Designing a minibinder for a DUF2621 family protein

The site on this DUF2621 family protein from Myxococcota mixes exposed hydrophobic side chains with charged ones. A binder has to cover the greasy surface while leaving the polar groups either a partner or access to water.

Target: MSDLAFFGVSHVDFPTTSLPRALAFLSSMGFSQKRAGEGFIDVDAHTLSVRLVEVRKVEHPVTLRIQVSDVEAAVKKACASGATVRYEAMRTPQQEIFAQVQDRDGNSLVLWRECTEDEFDHVPELPKQMTWEPDADALLKLLLKSVPALFRALARRRVAKNAEHLAGRRNLVTREEVIRSYILSSAKITRYRNRAPLVAAGIDVSRYEADFESD

Starting minibinder: SVDLSGLSKVERVVYKYIVEFFLEWPGIDDELSDEELVELVKRGNRTISEEMARLVVRLIREFFRQRR

Modelled complex:
């Protein structure tokens, strides 16, 4: 018995005191009925199969976590089908927007999405190889907010590495190295897009035209 | 451009963002292993799953392979 195989989850049982009510609840979230039998209804959505099971009393309610495109709209849709709000939409420390709705039997749906790029304000810290003036580091973080969140760590690594290279044997990164590296790290043909974040940060971009034109 | 017919709908969306980013910010640090790239993606995206982070890195590598 050295190998054990698991072939997946067949379905999750969803206990309910009313099959019509549970069906309406899950149908509001995109589940479709596949079949019905005595005391049960099978519903499917995407990769999840759920069996609604009629019971006299729900002893162990379930929670389904469902990713949605619009949390507030999903809450409204669920409530139109008889759910009540347990937690209104809120941002979590994990940078998600989530809400929770509940049926009469205590079964619940956690409705969630990831924060959008505009909602995600984090610029990740990376190790430094030399001393950075505090206003240089602050400027880099400010400039990188214009980069989509998915790629901010990659962009920071590249710009910081190039800024430290420009600083060279001085072993001190100032705002000058950050500005020049921010320009030089992007492709010449698209560098013009870097002008607006620099202007917004108070930088006189006319001083750096040579870098915008550099190969 | 790469043939996207073998990619899922989610993969196609991710690949589009990769193309848009790396056209502006070309190159990738050749010193970085796939594991280091996964860590950078995860550090920038606190809620990203391990599976999704590895997908992003795989598609980044595919993007640069196609441009050789």
């Amino acid at each position: 018995m050295s190998d054990l195989a698991f072939f997946g989850v067949s379905h999750v049982d969803f206990p309910t005191t009313s099959l019509p009510r549970a069906l309406a609840f899950l149908s509001s979230m995109g589940f479709s009925q596949k079949r019905a039998g005595e005391g049960f209804i099978d519903v499917d959505a995407h990769t999840l199969s759920v069996r609604l099971v009629e019971v006299r009393k729900v002893e162990h309610p379930v929670t389904l976590r469902i990713q949605v495109s619009d949390v507030e709209a999903a809450v409204k849709k669920a409530c139109a089908s008889g759910a009540t709000v347990r937690y209104e939409a809120m941002r979590t420390p994990q940078q998600e927007i989530f809400a929770q709705v509940q049926d009469r039997d205590g079964n619940s749906l956690v409705l969630w999405r990831e924060c959008t790029e505009d909602e995600f304000d984090h610029v990740p810290e990376l190790p430094k190889q030399m001393t950075w003036e505090p206003d240089a580091d602050a400027l880099l973080k400010l400039l990188l907010k214009s980069v989509p969140a998915l790629f901010r760590a990659l962009a920071r690594r590249r710009v910081a590495k190039n800024a430290e290279h420009l600083a060279g044997r001085r072993n001190l990164v100032t705002r000058e190295e950050v500005i020049r590296s921010y320009i030089l790290s992007s492709a010449k043909i698209t560098r013009y897009r870097n002008r607006a974040p620099l202007v917004a940060a108070g930088i006189d971009v006319s001083r750096y035209e040579a870098d915008f034109e550099s190969d | 451009s790469v043939d996207l017919s073998g990619l899922s709908k989610v993969e196609r969306v991710v690949y589009k963002y990769i193309v848009e980013f790396f056209l502006e910010w070309p190159g990738i640090d050749d010193e970085l292993s796939d594991e280091e790239l996964v860590e950078l993606v995860k550090r920038g995206n606190r809620t990203i799953s391990e599976e999704m982070a590895r997908l992003v890195v795989r598609l980044i590598r595919e993007f640069f392979r196609q441009r050789r």

Every structure and binding effect described here is predicted by computer, not measured. Each round alters the parent, meaning the best design so far.

Round 1. Aspartate goes in place of Glu24 and arginine in place of Trp25. The glutamate forms a salt bridge with target Arg193 and a backbone hydrogen bond with Ala187, while the tryptophan rests against target Tyr182, Ser185 and Ser186. Versus the parent, this variant is probably a far weaker binder. No reliable pose emerges. A shorter acid may fall short of Arg193, and arginine may replace the broad ring poorly, but the effects cannot be separated.

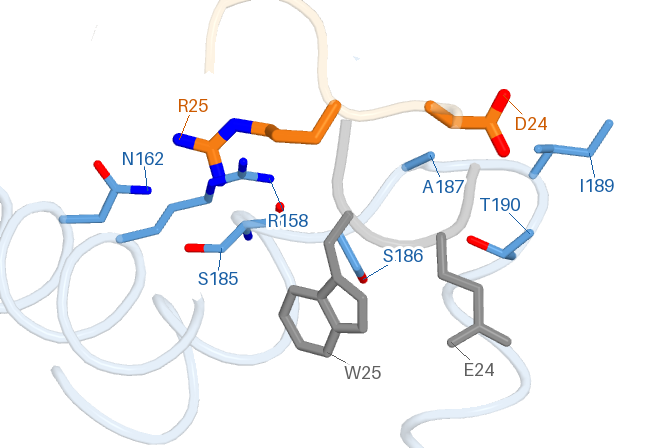
Aspartate in place of Glu24 and arginine in place of Trp25, overlaid on the parent's pose near target Arg158, Ser185 and Ala187, with old side chains gray, new ones orange and target residues blue. In every panel, a dashed line is a polar contact in that particular model; the text follows the consensus of the predictions, so the two can differ.

Round 2. Glutamine goes in place of Pro26, which contacts target Ala187 and hydrogen-bonds through its backbone to Arg158, and methionine in place of Val56, which grazes target Leu150. The swaps likely disfavor complex formation heavily. The binder has no dependable placement. Losing proline's rigidity at the start of the second helix could be responsible, as could the longer methionine.

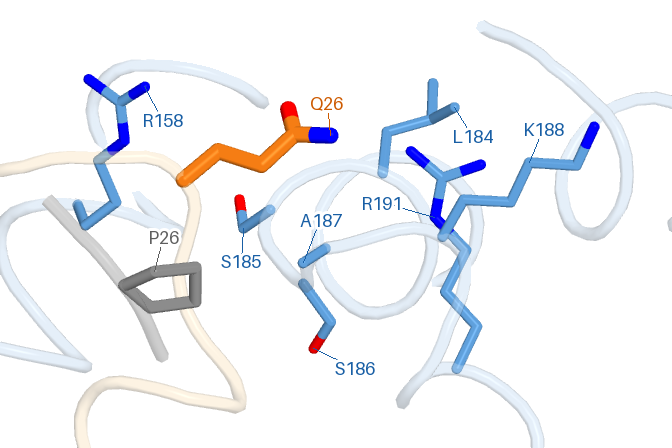
Glutamine in place of Pro26, near target Arg158 and Ala187.

Round 3. Alanine goes in place of Gly44, which brushes target Pro124, Ala149 and Ala153, and aspartate in place of Asn45, which lies against target Leu150 and hydrogen-bonds to its backbone. Predicted association is strongly favored over the parent, and both swaps carry forward. The binder adopts a different pose, with Ala44's backbone hydrogen-bonded to target Gln67 and Asp45 just reaching that residue. Alanine may steady the end of the third helix, though neither swap is tested alone.

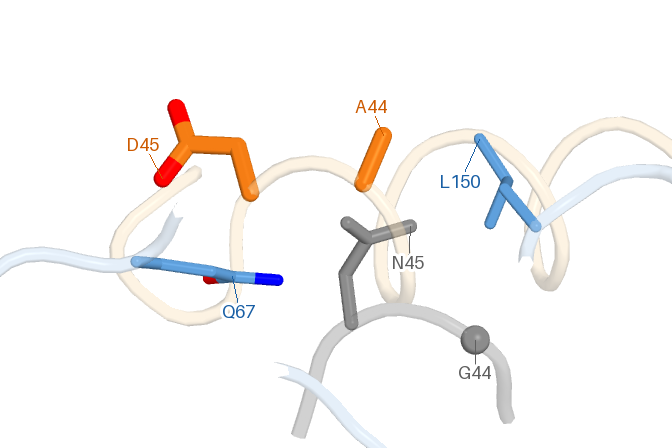
Alanine in place of Gly44 and aspartate in place of Asn45, with the old binder overlaid on the new pose, near target Gln67 and Leu150.

Round 4. Isoleucine goes in place of Glu20, a first-helix residue with no lasting target contact. Engagement likely fades sharply. The pose shifts, yet isoleucine finds no steady partner either, so direct contacts do not explain the loss.

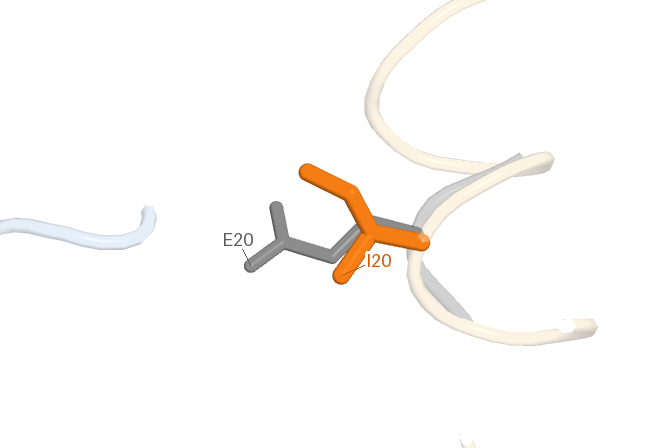
Isoleucine in place of Glu20, with the old binder overlaid on the new pose and no target residue close enough to draw.

Round 5. Arginine goes in place of the noncontacting Glu20, and threonine in place of Glu24, the partner of target Ala187 and Arg193. This variant is probably a much weaker binder than the parent. Its placement is uncertain. Threonine cannot keep the salt bridge, but round 4 suggests that losing Glu20 could be costly by itself.

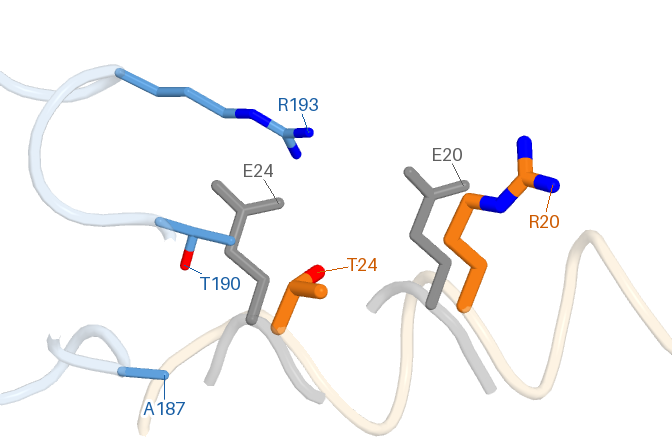
Arginine in place of Glu20 and threonine in place of Glu24, overlaid on the parent's pose near target Ala187, Thr190 and Arg193.

Round 6. Alanine goes in place of Leu40, which covers target Leu150, Phe151 and Leu154, and valine in place of Asp45, which lightly touches target Gln67. Complex formation is likely much less favorable. No trustworthy pose results. Alanine presumably leaves the hydrophobic patch underfilled, although valine may also disturb the binder's loop.

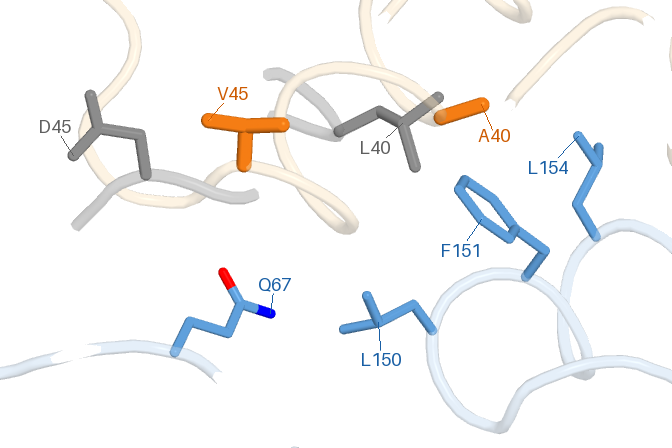
Alanine in place of Leu40 and valine in place of Asp45, near target Gln67, Leu150, Phe151 and Leu154.

Round 7. Tyrosine goes in place of Ala44, whose backbone hydrogen-bonds to target Gln67. Predicted association is strongly disfavored relative to the parent. The binder settles into no clear pose, suggesting that a large ring cannot fit where the backbone approaches the target so closely.

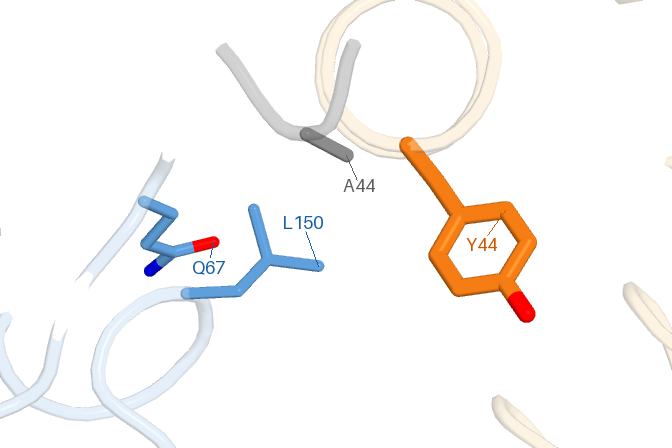
Tyrosine in place of Ala44, near target Gln67 and Leu150.

Round 8. Leucine goes in place of Asp29, in the second helix. This aspartate originally paired with target Arg157 and Lys161 but has no steady contact in the present pose. Engagement likely intensifies, and the variant becomes the parent. Leucine makes no steady contact either, so the gain may be indirect, perhaps through its greater preference for helices.

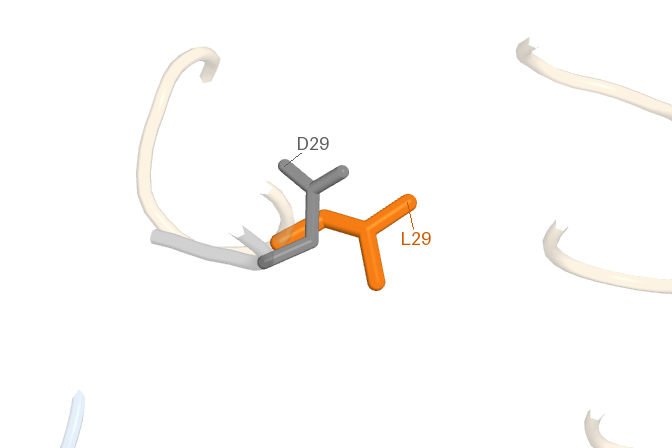
Leucine in place of Asp29, with no target residue close enough to draw.

Round 9. Glutamine goes in place of Ala44, again at the backbone link to target Gln67. Versus the parent, this is probably the weaker binder. The hydrogen bond survives, glutamine reaches target Leu150, and binder Arg43 gains contact with target Glu114. More contact need not mean a better fit: as with tyrosine, the added bulk may be awkward here.

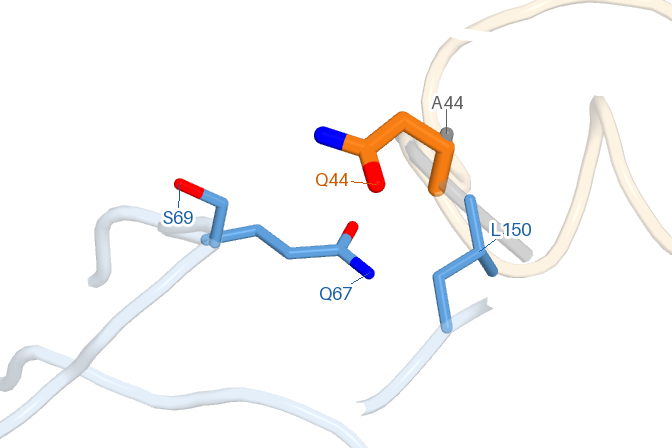
Glutamine in place of Ala44, near target Gln67, Ser69 and Leu150.

Round 10. Tyrosine goes in place of Arg46, a loop residue with a salt bridge to target Glu114 and a backbone hydrogen bond to Gln67. The swap likely leaves complex formation about unchanged and is not kept. The ring lies against target Gln67 and Trp112, while binder Arg43 and Ala44 lose their backbone bonds to Gln67. Aromatic packing may offset the lost polar contacts.

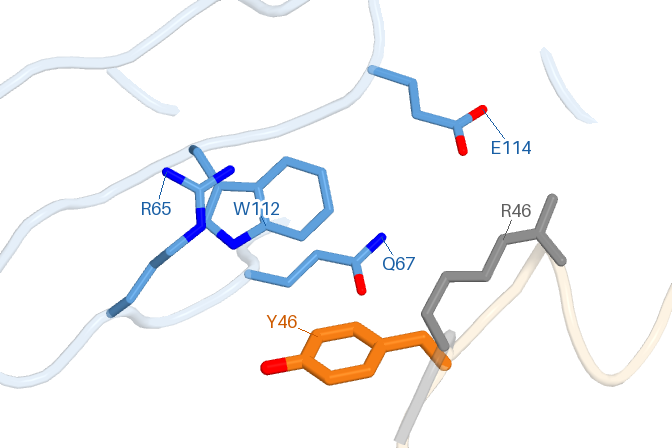
Tyrosine in place of Arg46, near target Gln67, Trp112 and Glu114.

Round 11. Lysine goes in place of Val10, which sits against target His46. Predicted association is on par with the parent, which stays. Lysine only skims target His46 and Thr47, but binder Lys9 now meets His46 and binder Trp25 reaches target Val147, possibly compensating.

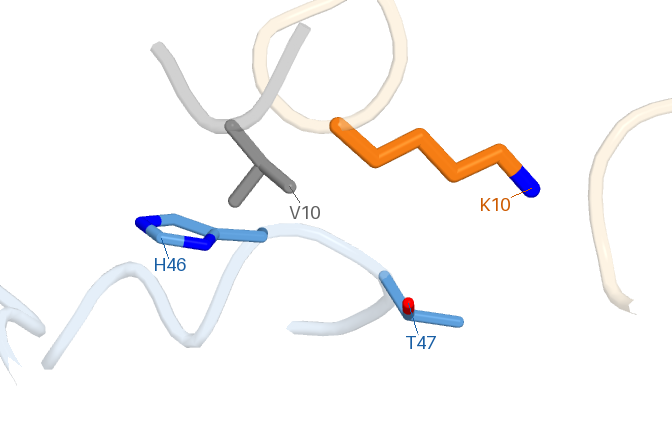
Lysine in place of Val10, near target His46 and Thr47.

Round 12. Isoleucine goes in place of Phe21, which contacts target Phe151, Leu154 and Ala155, and tyrosine in place of Arg46, the partner of target Gln67 and Glu114. Engagement likely fades greatly. Ile21 touches target Pro148 and Phe151, and Tyr46 meets Trp112 while keeping the Gln67 bond. Binder Tyr17 loses target Leu150, though other contacts appear. Since Tyr46 alone is roughly neutral, the probable cause is losing Phe21's broad ring from the hydrophobic patch.

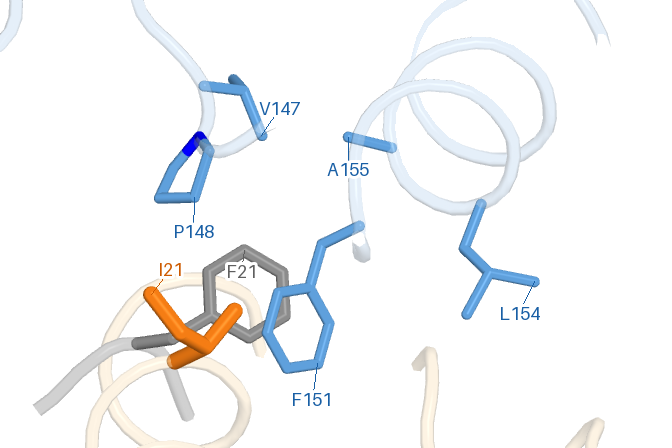
Isoleucine in place of Phe21, near target Pro148, Phe151, Leu154 and Ala155.

Round 13. Serine goes in place of Gly27, which grazes target Arg158, and lysine in place of Met52, which has no steady target contact. This variant is probably the stronger binder and becomes the parent. Ser27 nestles against target Arg158 and hydrogen-bonds to it and to the backbone of Ser185, while binder Phe21 trades target Leu154 and Ala155 for Val147. A small hydroxyl plausibly suits this polar spot, but Lys52, though still making no steady contact, may contribute.

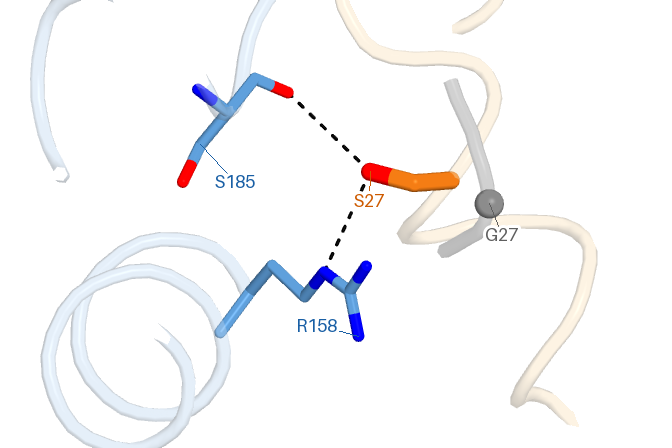
Serine in place of Gly27, near target Arg158 and Ser185.

Round 14. Leucine goes in place of both Tyr17, which spans target Ser69, Leu150 and Phe151, and Ala44, which touches target Leu150 and bonds to Gln67. The swaps likely disfavor complex formation strongly. Leu17 only brushes Ser69 and Phe151, whereas Leu44 keeps alanine's contacts and adds Ser69. Binder Phe21 loses target Val147, and contacts around target His46 rearrange. Both lost aromatic coverage and crowding at position 44 could be responsible.

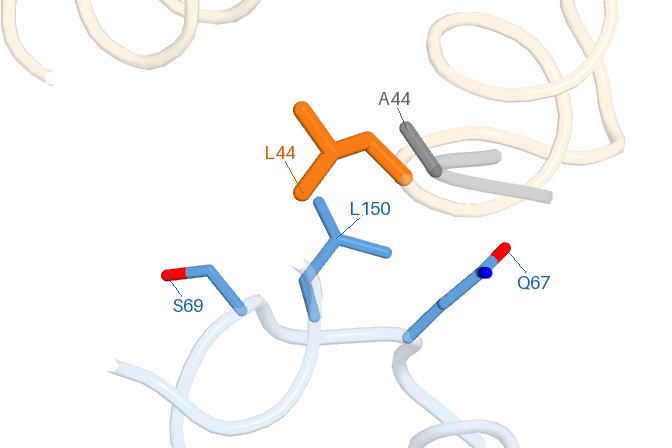
Leucine in place of Ala44, near target Gln67, Ser69 and Leu150.

Round 15. Proline goes in place of Lys9, which leans on target His46, and lysine in place of Arg43, which pairs with target Glu114 and hydrogen-bonds to Gln67 and the backbone of Cys115. Predicted association is heavily disfavored relative to the parent. Pro9 has no steady contact, Lys43 keeps only its backbone bond to Gln67, and binder Ala44 loses its own. Lysine may lack the reach and bonding geometry of arginine, although proline could also alter the first helix.

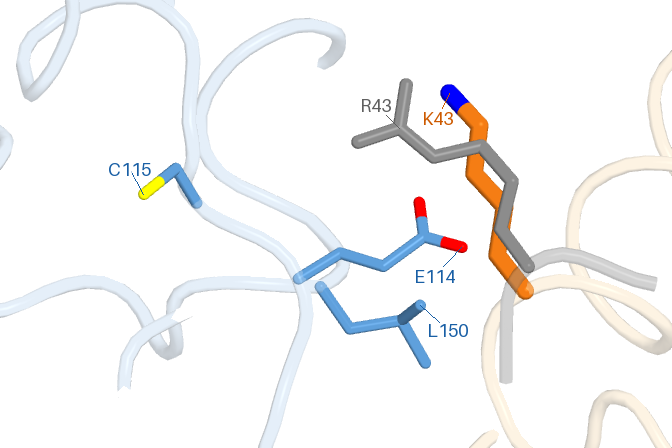
Lysine in place of Arg43, near target Glu114, Cys115 and Leu150.

The best design is that of round 13, carrying Ser27, Leu29, Ala44, Asp45 and Lys52. It is predicted to bind far better than the start, with a confidently modelled interface.

Final minibinder: SVDLSGLSKVERVVYKYIVEFFLEWPSILDELSDEELVELVKRADRTISEEKARLVVRLIREFFRQRR

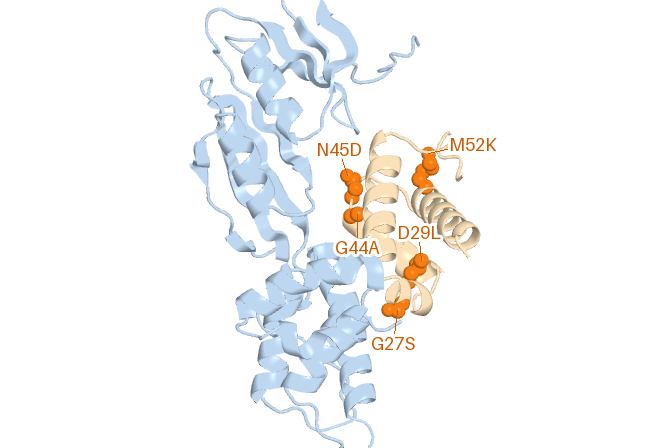
The final complex, with the target pale blue, the binder pale orange and side chains that differ from the start as orange spheres.

The predictions favor large hydrophobic side chains over target Leu150, Phe151 and Leu154, supplied by binder Tyr17, Ile18, Phe21, Ile28, Leu32 and Leu40, with Trp25 covering target Val159 and Tyr182. Around this center, they favor complementary polar groups: binder Glu24 for target Arg193, Ser27 and Glu31 for target Arg158, and Arg43 for target Glu114. Binder position 44 appears to need a small residue such as alanine, letting the backbone approach target Gln67, while position 10 tolerates lysine and position 46 tyrosine. The predictions argue against bulk at 44 and against replacing Glu20, despite its lack of contacts. Shrinking Tyr17, Phe21 or Leu40, or replacing Glu24, Trp25, Pro26 or Arg43, also looks risky, although that evidence comes from paired swaps.